Designing a minibinder: substitutions tried one after another

The target is the DUF4065 domain-containing protein from the Terrabacteria group.

Target sequence: MPKVMFEYGLEPALNALAYLQQRVSGLTRLKAFKLLYLADKRHLELYGRPITGDRYVAMQNGPVPSNAYDYVTKEIGGGKDLPHFDEPDLEMFSDSEQEVLDEIISKYGRRGASALVELSHDSVWQRAWEEAEAKGKGSEPIPWERIIEHLVNGSDILMALLDD

Starting binder, 88 residues and the first reference: MEFRDLSREEREEVGREILEKIFDKLKDKVPEELYEKQRKKVIKEGLKVAKRGIEHPEETLRRRVRFAFVKNPEAYEAVLEVLRELDQ

Modelled complex:
Amino acid sequence: MPKVMFEYGLEPALNALAYLQQRVSGLTRLKAFKLLYLADKRHLELYGRPITGDRYVAMQNGPVPSNAYDYVTKEIGGGKDLPHFDEPDLEMFSDSEQEVLDEIISKYGRRGASALVELSHDSVWQRAWEEAEAKGKGSEPIPWERIIEHLVNGSDILMALLDD
Amino acid sequence: MEFRDLSREEREEVGREILEKIFDKLKDKVPEELYEKQRKKVIKEGLKVAKRGIEHPEETLRRRVRFAFVKNPEAYEAVLEVLRELDQ
């Protein structure tokens, strides 16, 4: 399986977190990261690219967007809270990104954190988490090519990404 | 000067030039309804992506065009041909 990487920018990730915070009451760090995973996966499925392009790692409580995790931890340390985000820059969101974020919020935004953790324990997470446990580590990368492989249109996505 | 060092407005203009060059050469090589639909959609979305200061704008935007036509094999082949012509 060829290696797949997407361009990551802190700005799209922070915009997505701001978007979620404004629309999901009581949003915790854990819920936000699970909603981001679901949104990135859904946008990839529908539009051939993730929203944030973050590097996901498998942790005990599901996939974690590692750069967003580092940012939040750097800003306010550990814990369950998110920092306050300003109004999202809607000009920096495409129509498709807003559509997907709204879909994810509609379907999952009112679910509890433990329910979202269980939803994020998909087969892609499970494989990476087992590797982490075998190595005695707290996390293991989830490559984008593995995420794409499990999507119904994964072959189309790979073709469009890799045909140069 | 790196693409990300440009202003948002300059990045948008570069992105527009990349995409319009591709779509100008693609005109009349795919069904008209598919062309018009995808041109409008891809340019609108691609300009928003370009404004973010991505590292590799040409490669990134070409991926968007390829994905836009991937479900129509004849159109997809036309896209690949256009991209090869632009590389010459």
């Amino acid at each position: 399986m060829p290696k797949v990487m997407f361009e990551y920018g802190l700005e799209p990730a922070l915009n997505a977190l701001a978007y979620l915070q404004q629309r999901v009451s009581g949003l915790t760090r854990l819920k936000a990261f699970k909603l981001l995973y679901l949104a990135d996966k859904r946008h990839l499925e529908l539009y051939g690219r993730p929203i944030t392009g973050d590097r996901y790692v498998a942790m005990q409580n599901g996939p974690v967007p590692s750069n967003a995790y580092d940012y939040v931890t750097k800003e306010i340390g550990g814990g369950k809270d998110l920092p306050h985000f300003d109004e999202p820059d809607l000009e920096m969101f495409s129509d498709s990104e807003q559509e997907v974020l709204d879909e994810i919020i509609s379907k999952y935004g009112r679910r509890g954190a433990s329910a979202l953790v269980e939803l994020s324990h998909d087969s892609v997470w499970q494989r990476a988490w087992e590797e982490a446990e075998a190595k005695g580590k707290g996390s293991e990368p989830i490559p984008w090519e593995r995420i794409i492989e499990h999507l119904v249109n994964g072959s189309d996505i790979l073709m469009a990404l890799l045909d140069d | 000067m790196e693409f990300r060092d440009l202003s948002r407005e300059e990045r948008e203009e570069v992105g527009r030039e990349i995409l319009e060059k591709i779509f100008d050469k693609l005109k009349d090589k795919v069904p008209e309804e598919l062309y018009e639909k995808q041109r409008k959609k891809v340019i609108k979305e691609g300009l928003k992506v370009a404004k973010r200061g991505i590292e590799h704008p040409e490669e990134t935007l070409r991926r968007r065009v390829r994905f836009a036509f991937v479900k129509n094999p004849e159109a997809y082949e036309a896209v690949l041909e256009v991209l090869r012509e632009l590389d010459q």

Every structure here is a computed model, and every verdict on binding is a prediction drawn from such a model, not a measurement.

Problem: Two arginines of the binder change together, R8H in helix 1 and R52K in the loop after helix 2. How does the variant compare with the reference?

Solution: Predicted binding is weaker, so the reference stays as it was. In the reference, the binder's Arg8 forms salt bridges with the target's Glu11 and Asp89; His8 makes no steady contact. Arg52 lies against the target's Pro12 and Met92, hydrogen-bonds to the backbone of Met92 and pairs with Glu97. Lys52 keeps only the Glu97 salt bridge. Histidine is mostly uncharged at neutral pH, which probably makes it a poorer partner for acids, but the two substitutions came together and their shares can't be separated.

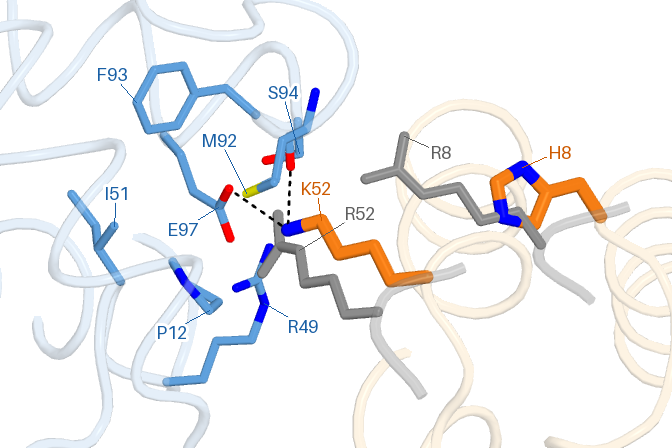
R8H and R52K in close-up, with the old side chains gray, the new ones orange and target residues, including Pro12, Met92 and Glu97, blue. Here and below, any dashes link polar atoms that lie close in one sampled model; the discussion ignores those that don't recur across predictions.

Problem: R63I in helix 3 is paired with L80Y in helix 4. Does this pair help or hurt?

Solution: The variant is less likely to bind, by the model, and the reference is kept. The binder's Arg63 rests against the target's Leu161 and hydrogen-bonds to its backbone. Ile63 still rests against Leu161 but has no hydrogen bond to offer, a likely part of the loss. Position 80 has little contact either way: Leu80 grazes the target's Asp163, and Tyr80 grazes Asp164. Since both residues changed, neither can be blamed alone.

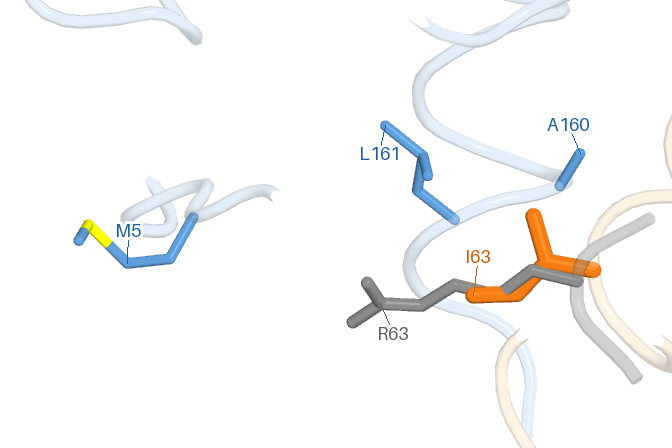
Close-up of R63I beside the target's Met5, Ala160 and Leu161.

Problem: Position 63 changes alone this time, and its charge flips: R63D. What happens to the complex?

Solution: The substitution is predicted to destabilize the complex, and the reference does not change. The binder's Asp63 gains a salt bridge with the target's Arg49, but both of Arg63's contacts with Leu161 disappear. The new salt bridge seems not to make up for them, perhaps because aspartate is too short to replace what the long arginine side chain does there.

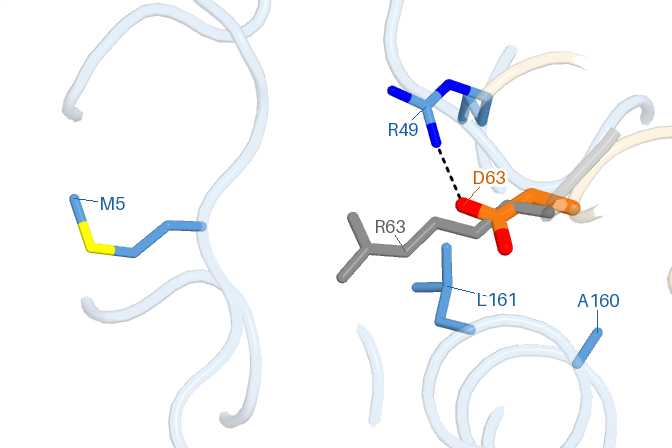
Close-up of R63D with the target's Met5, Arg49, Ala160 and Leu161.

Problem: V49A trims a side chain in helix 2. Does the smaller residue matter?

Solution: Hardly at all: the variant comes out about level with the reference in the prediction, and is not carried forward. The binder's Val49 only grazes the target's Arg49, and Ala49 has no steady contact, so there was probably little to lose. The model also drops the salt bridges from the binder's Arg8 to Glu11 and Asp89, yet the overall prediction barely moves.

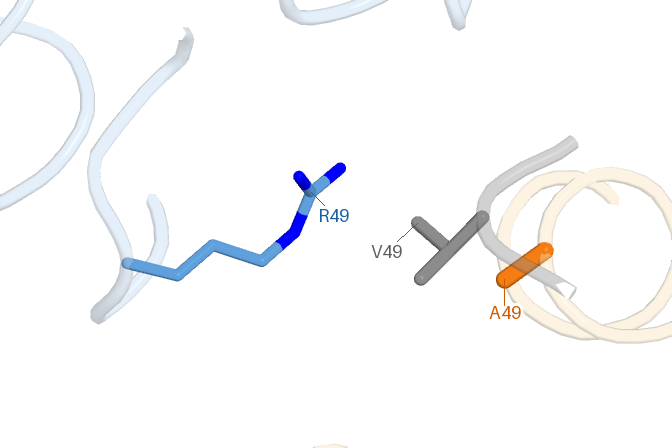
Close-up of V49A near the target's Arg49.

Problem: Helix 2 receives a proline, V49P, while helix 3 loses a charge, R66I. Can the complex take both?

Solution: It comes out far behind the reference in the prediction, and the reference stays. The binder's Arg66 rests against the target's Ala160 and Asp163, hydrogen-bonds to the backbone of both and forms a salt bridge with Asp164. Ile66 keeps only the contact with Ala160. Pro49 grazes Arg49 much as valine did, but proline tends to disrupt helices, which may add to the damage. The pair doesn't show which substitution costs more.

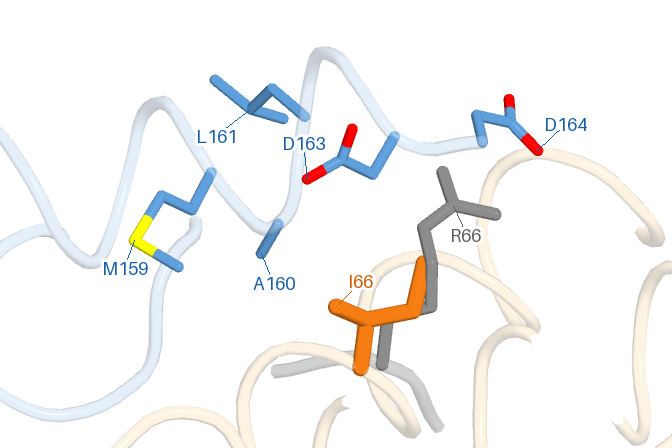
Close-up of R66I with the target's Met159, Ala160, Leu161, Asp163 and Asp164.

Problem: At the same helix 3 position, R66P puts in a proline and nothing else changes. What does the model predict?

Solution: Predicted binding is far weaker, and the reference is retained. The model no longer settles on a reliable placement of the binder, so there are no new contacts to interpret. What is at stake is Arg66's whole set: Ala160, Asp163 and the salt bridge with Asp164. Proline lacks the positive charge and is a poor fit within a helix, and either could plausibly contribute.

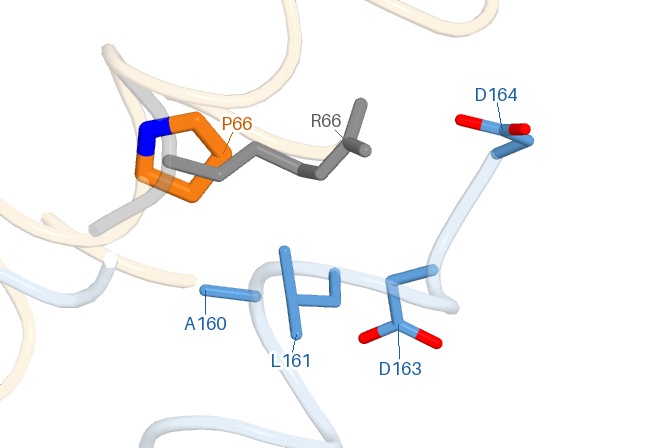
R66P laid onto the earlier design's pose, with the target's Ala160, Leu161, Asp163 and Asp164.

Problem: F67N replaces an aromatic residue of helix 3 with a small polar one. Is polarity acceptable here?

Solution: The substitution is predicted to destabilize the complex severely, so the reference stands. The binder's Phe67 lies against the target's Tyr47, Gly48, Ile157 and Ala160. With Asn67, the model finds no dependable way to dock the binder. The likely reason is that asparagine can't replace phenylalanine's broad hydrophobic surface.

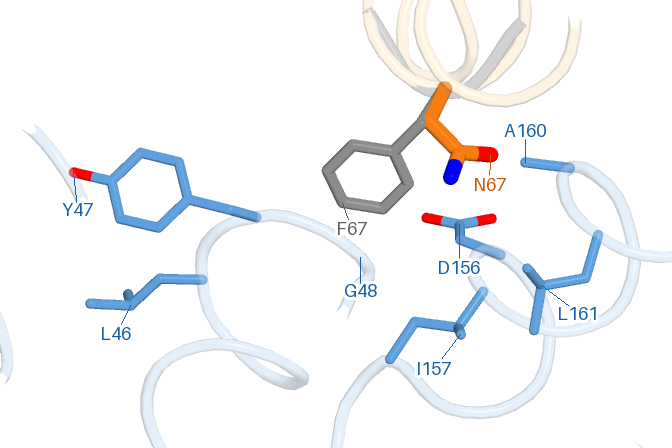
F67N laid onto the earlier design's pose, with target residues including Leu46, Tyr47, Ile157 and Ala160.

Problem: In helix 4, Y76V removes an aromatic ring and its hydroxyl group. What is the effect?

Solution: The variant is less likely to bind, by the model, and the reference remains. The binder's Tyr76 rests against the target's Met159 and Asp163 and hydrogen-bonds to both, reaching the backbone of Met159. Val76 has no steady contact with the target. Valine is smaller and can't form side-chain hydrogen bonds, which probably accounts for much of the loss.

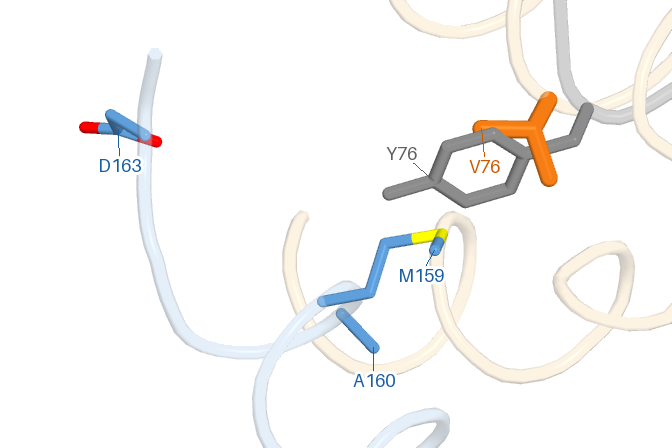
Close-up of Y76V with the target's Met159, Ala160 and Asp163.

Problem: Two helix 3 neighbors change together, R63L and F67H. Can a leucine and a histidine stand in for the arginine and phenylalanine?

Solution: Not in this prediction, where binding is far weaker; the reference is unchanged. The model gives no trustworthy docked arrangement, so the fate of the contacts with Leu161 (from Arg63) and with Tyr47, Gly48, Ile157 and Ala160 (from Phe67) can't be followed. Histidine is aromatic but more polar than phenylalanine, which may count against it. This pair alone can't divide the blame.

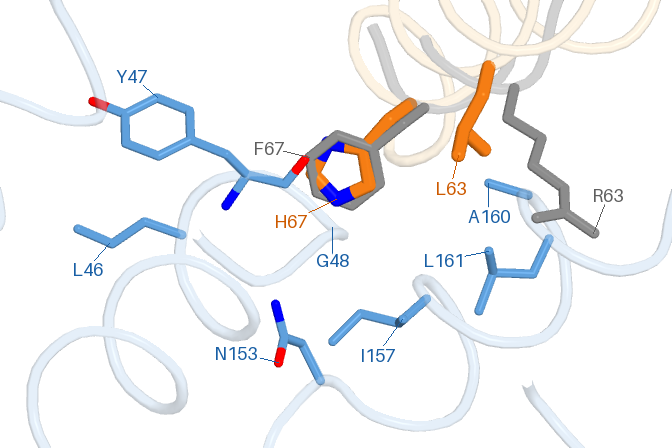
Close-up of R63L and F67H with target residues including Tyr47, Ile157, Ala160 and Leu161.

Problem: F67P places a proline at position 67, with no other change. How does the binder fare?

Solution: It falls far behind the reference in the prediction, and the reference holds. Once more, the binder's position on the target can't be modelled with confidence. Proline offers much less surface than phenylalanine to the target's Tyr47, Gly48, Ile157 and Ala160, and it also tends to disturb a helix; the result doesn't separate these two likely causes.

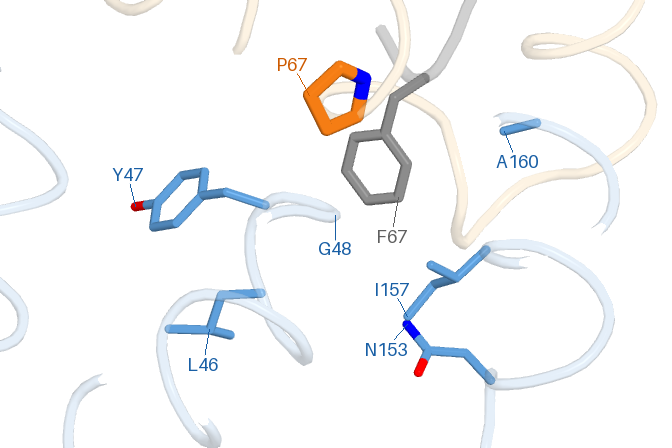
Close-up of F67P with target residues including Leu46, Tyr47, Ile157 and Ala160.

Problem: K51R swaps one positive residue for another near the end of helix 2. Does it matter which one is used?

Solution: It does here: the substitution is predicted to stabilize the complex, and the variant becomes the new reference. Lys51 and Arg51 of the binder both form a salt bridge with the target's Glu91, and the neighboring Arg52 even loses its contact with Met92. The listed contacts therefore don't explain the gain.

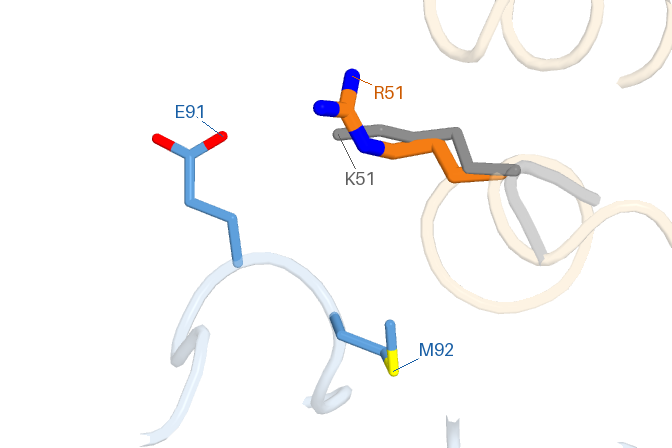
Close-up of K51R with the target's Glu91 and Met92.

Problem: R63L is now tried by itself, on the reference carrying Arg51. Is a hydrophobic residue enough at position 63?

Solution: Predicted binding is far weaker, so the Arg51 design remains the reference. The binder's Leu63 rests against the target's Ala160 and Leu161, one more neighbor than Arg63 had, but the hydrogen bond to the backbone of Leu161 is gone. Hydrophobic contact alone apparently doesn't make up for the lost polar one. Nearby, the binder's Glu45 also loses its salt bridge with the target's Arg49.

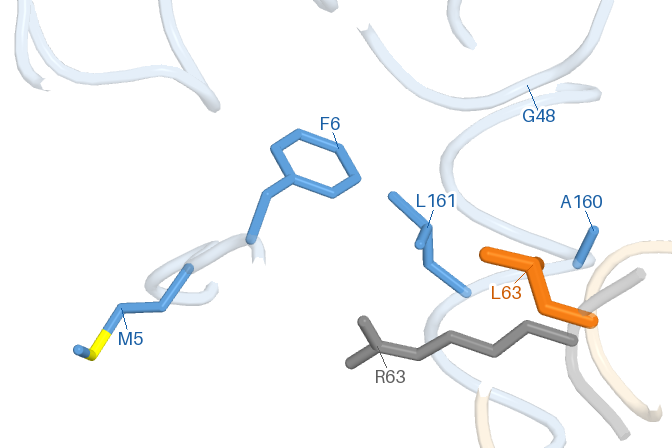
Close-up of R63L with the target's Met5, Phe6, Gly48, Ala160 and Leu161.

Problem: R63Q removes the charge at this position but keeps a polar side chain. Is that sufficient?

Solution: The prediction calls it about even, and the reference is not replaced. The binder's Gln63 still rests against the target's Leu161, and it exchanges the old hydrogen bond for new ones to Arg49 and to the backbone of Gly48. This suggests that hydrogen bonding matters more at this position than positive charge.

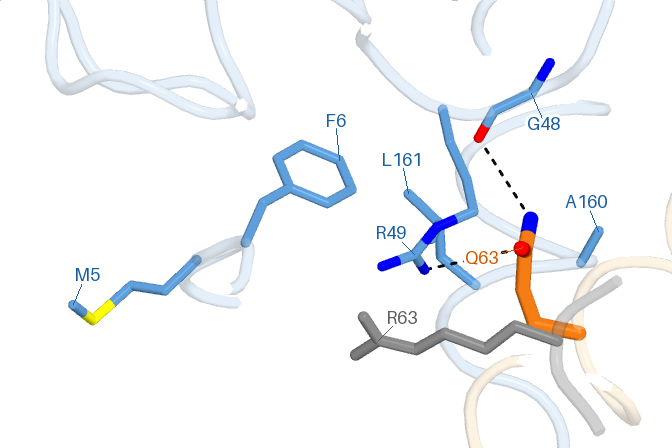
Close-up of R63Q with target residues including Gly48, Arg49, Ala160 and Leu161.

Problem: E45D shortens an acidic side chain in helix 2 and keeps its charge. What does the shorter acid do?

Solution: The variant comes out far ahead in the prediction and becomes the reference, now with Asp45 and Arg51. Glu45 of the binder pairs with the target's Arg49 and hydrogen-bonds to Ser94 and Ser96. Asp45 keeps the salt bridge and the bond to Ser94 but loses the one to Ser96. With fewer contacts listed, the size of the gain is unexplained.

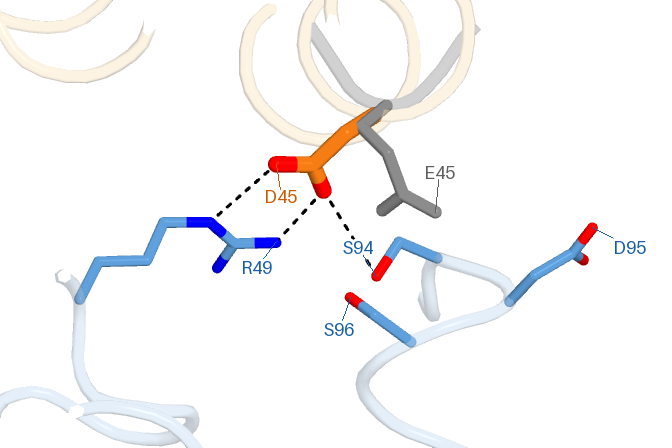
Close-up of E45D with the target's Arg49, Ser94, Asp95 and Ser96.

Problem: I54L, in the loop after helix 2, is combined with R64M in helix 3. Does the pair improve on the reference?

Solution: By the model, this variant is more likely to bind, and it is carried forward. The binder's Leu54 rests against the target's Glu7 just as Ile54 did. Arg64 sat close to the target's Arg49, like charge near like charge, whereas the uncharged Met64 lies against it. Relief of that repulsion is a plausible reason, though the pair doesn't isolate it. Asp45 also shifts, giving up Arg49 and its Ser94 hydrogen bond for contact with Ser94 and a bond to the backbone of Asp95.

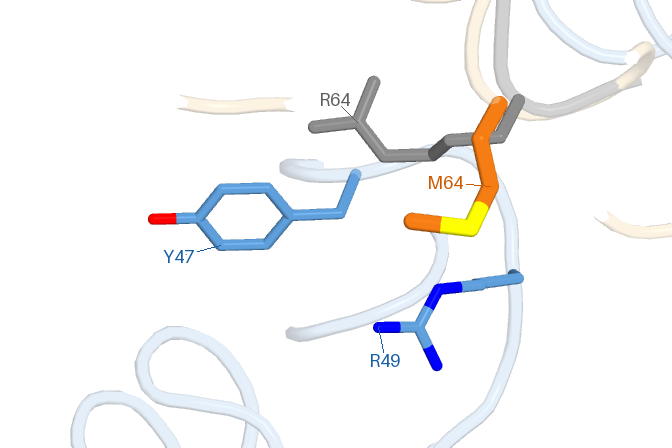
Close-up of R64M with the target's Tyr47 and Arg49.

This is the best design overall, with predicted binding far stronger than the starting binder's. It carries K51R, E45D, I54L and R64M.

Final binder sequence: MEFRDLSREEREEVGREILEKIFDKLKDKVPEELYEKQRKKVIKDGLKVARRGLEHPEETLRRMVRFAFVKNPEAYEAVLEVLRELDQ

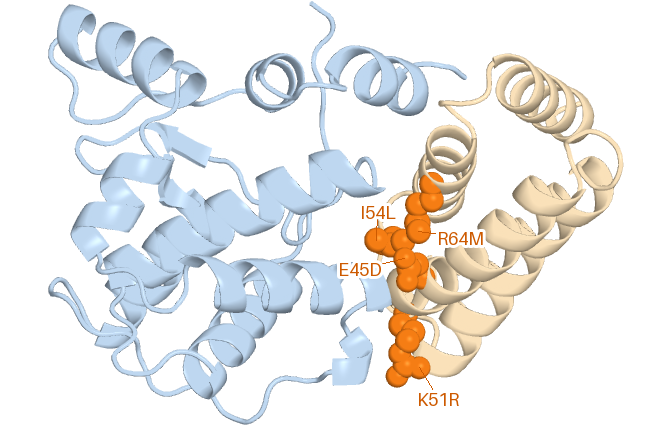
The whole final complex, with the target pale blue, the binder pale orange and the side chains that differ from the start shown as orange spheres.

What does this target want from a binder? The predictions favor keeping helix 3 and Tyr76 in place. Position 67 needs phenylalanine's large hydrophobic ring against Tyr47, Gly48, Ile157 and Ala160 of the target: asparagine and proline each fail badly there, as does histidine alongside R63L. Position 66 appears to need a long, positive side chain near Asp163 and Asp164, although isoleucine was tried only together with V49P. Position 63 favors a long side chain that can hydrogen-bond; arginine and glutamine come out about equal, while leucine and aspartate do worse. Position 76 favors tyrosine over valine.

Around the target's acidic residues, arginine is preferred to lysine at position 51, and Arg8 and Arg52 look worth keeping, though they were only changed together. Position 45 favors aspartate over glutamate near the target's serines. An uncharged methionine at position 64 may suit Arg49, with the doubt that it arrived with I54L. Position 49 tolerates alanine.

Avoid prolines within the helices, purely hydrophobic replacements for Arg63, and polar replacements for Phe67.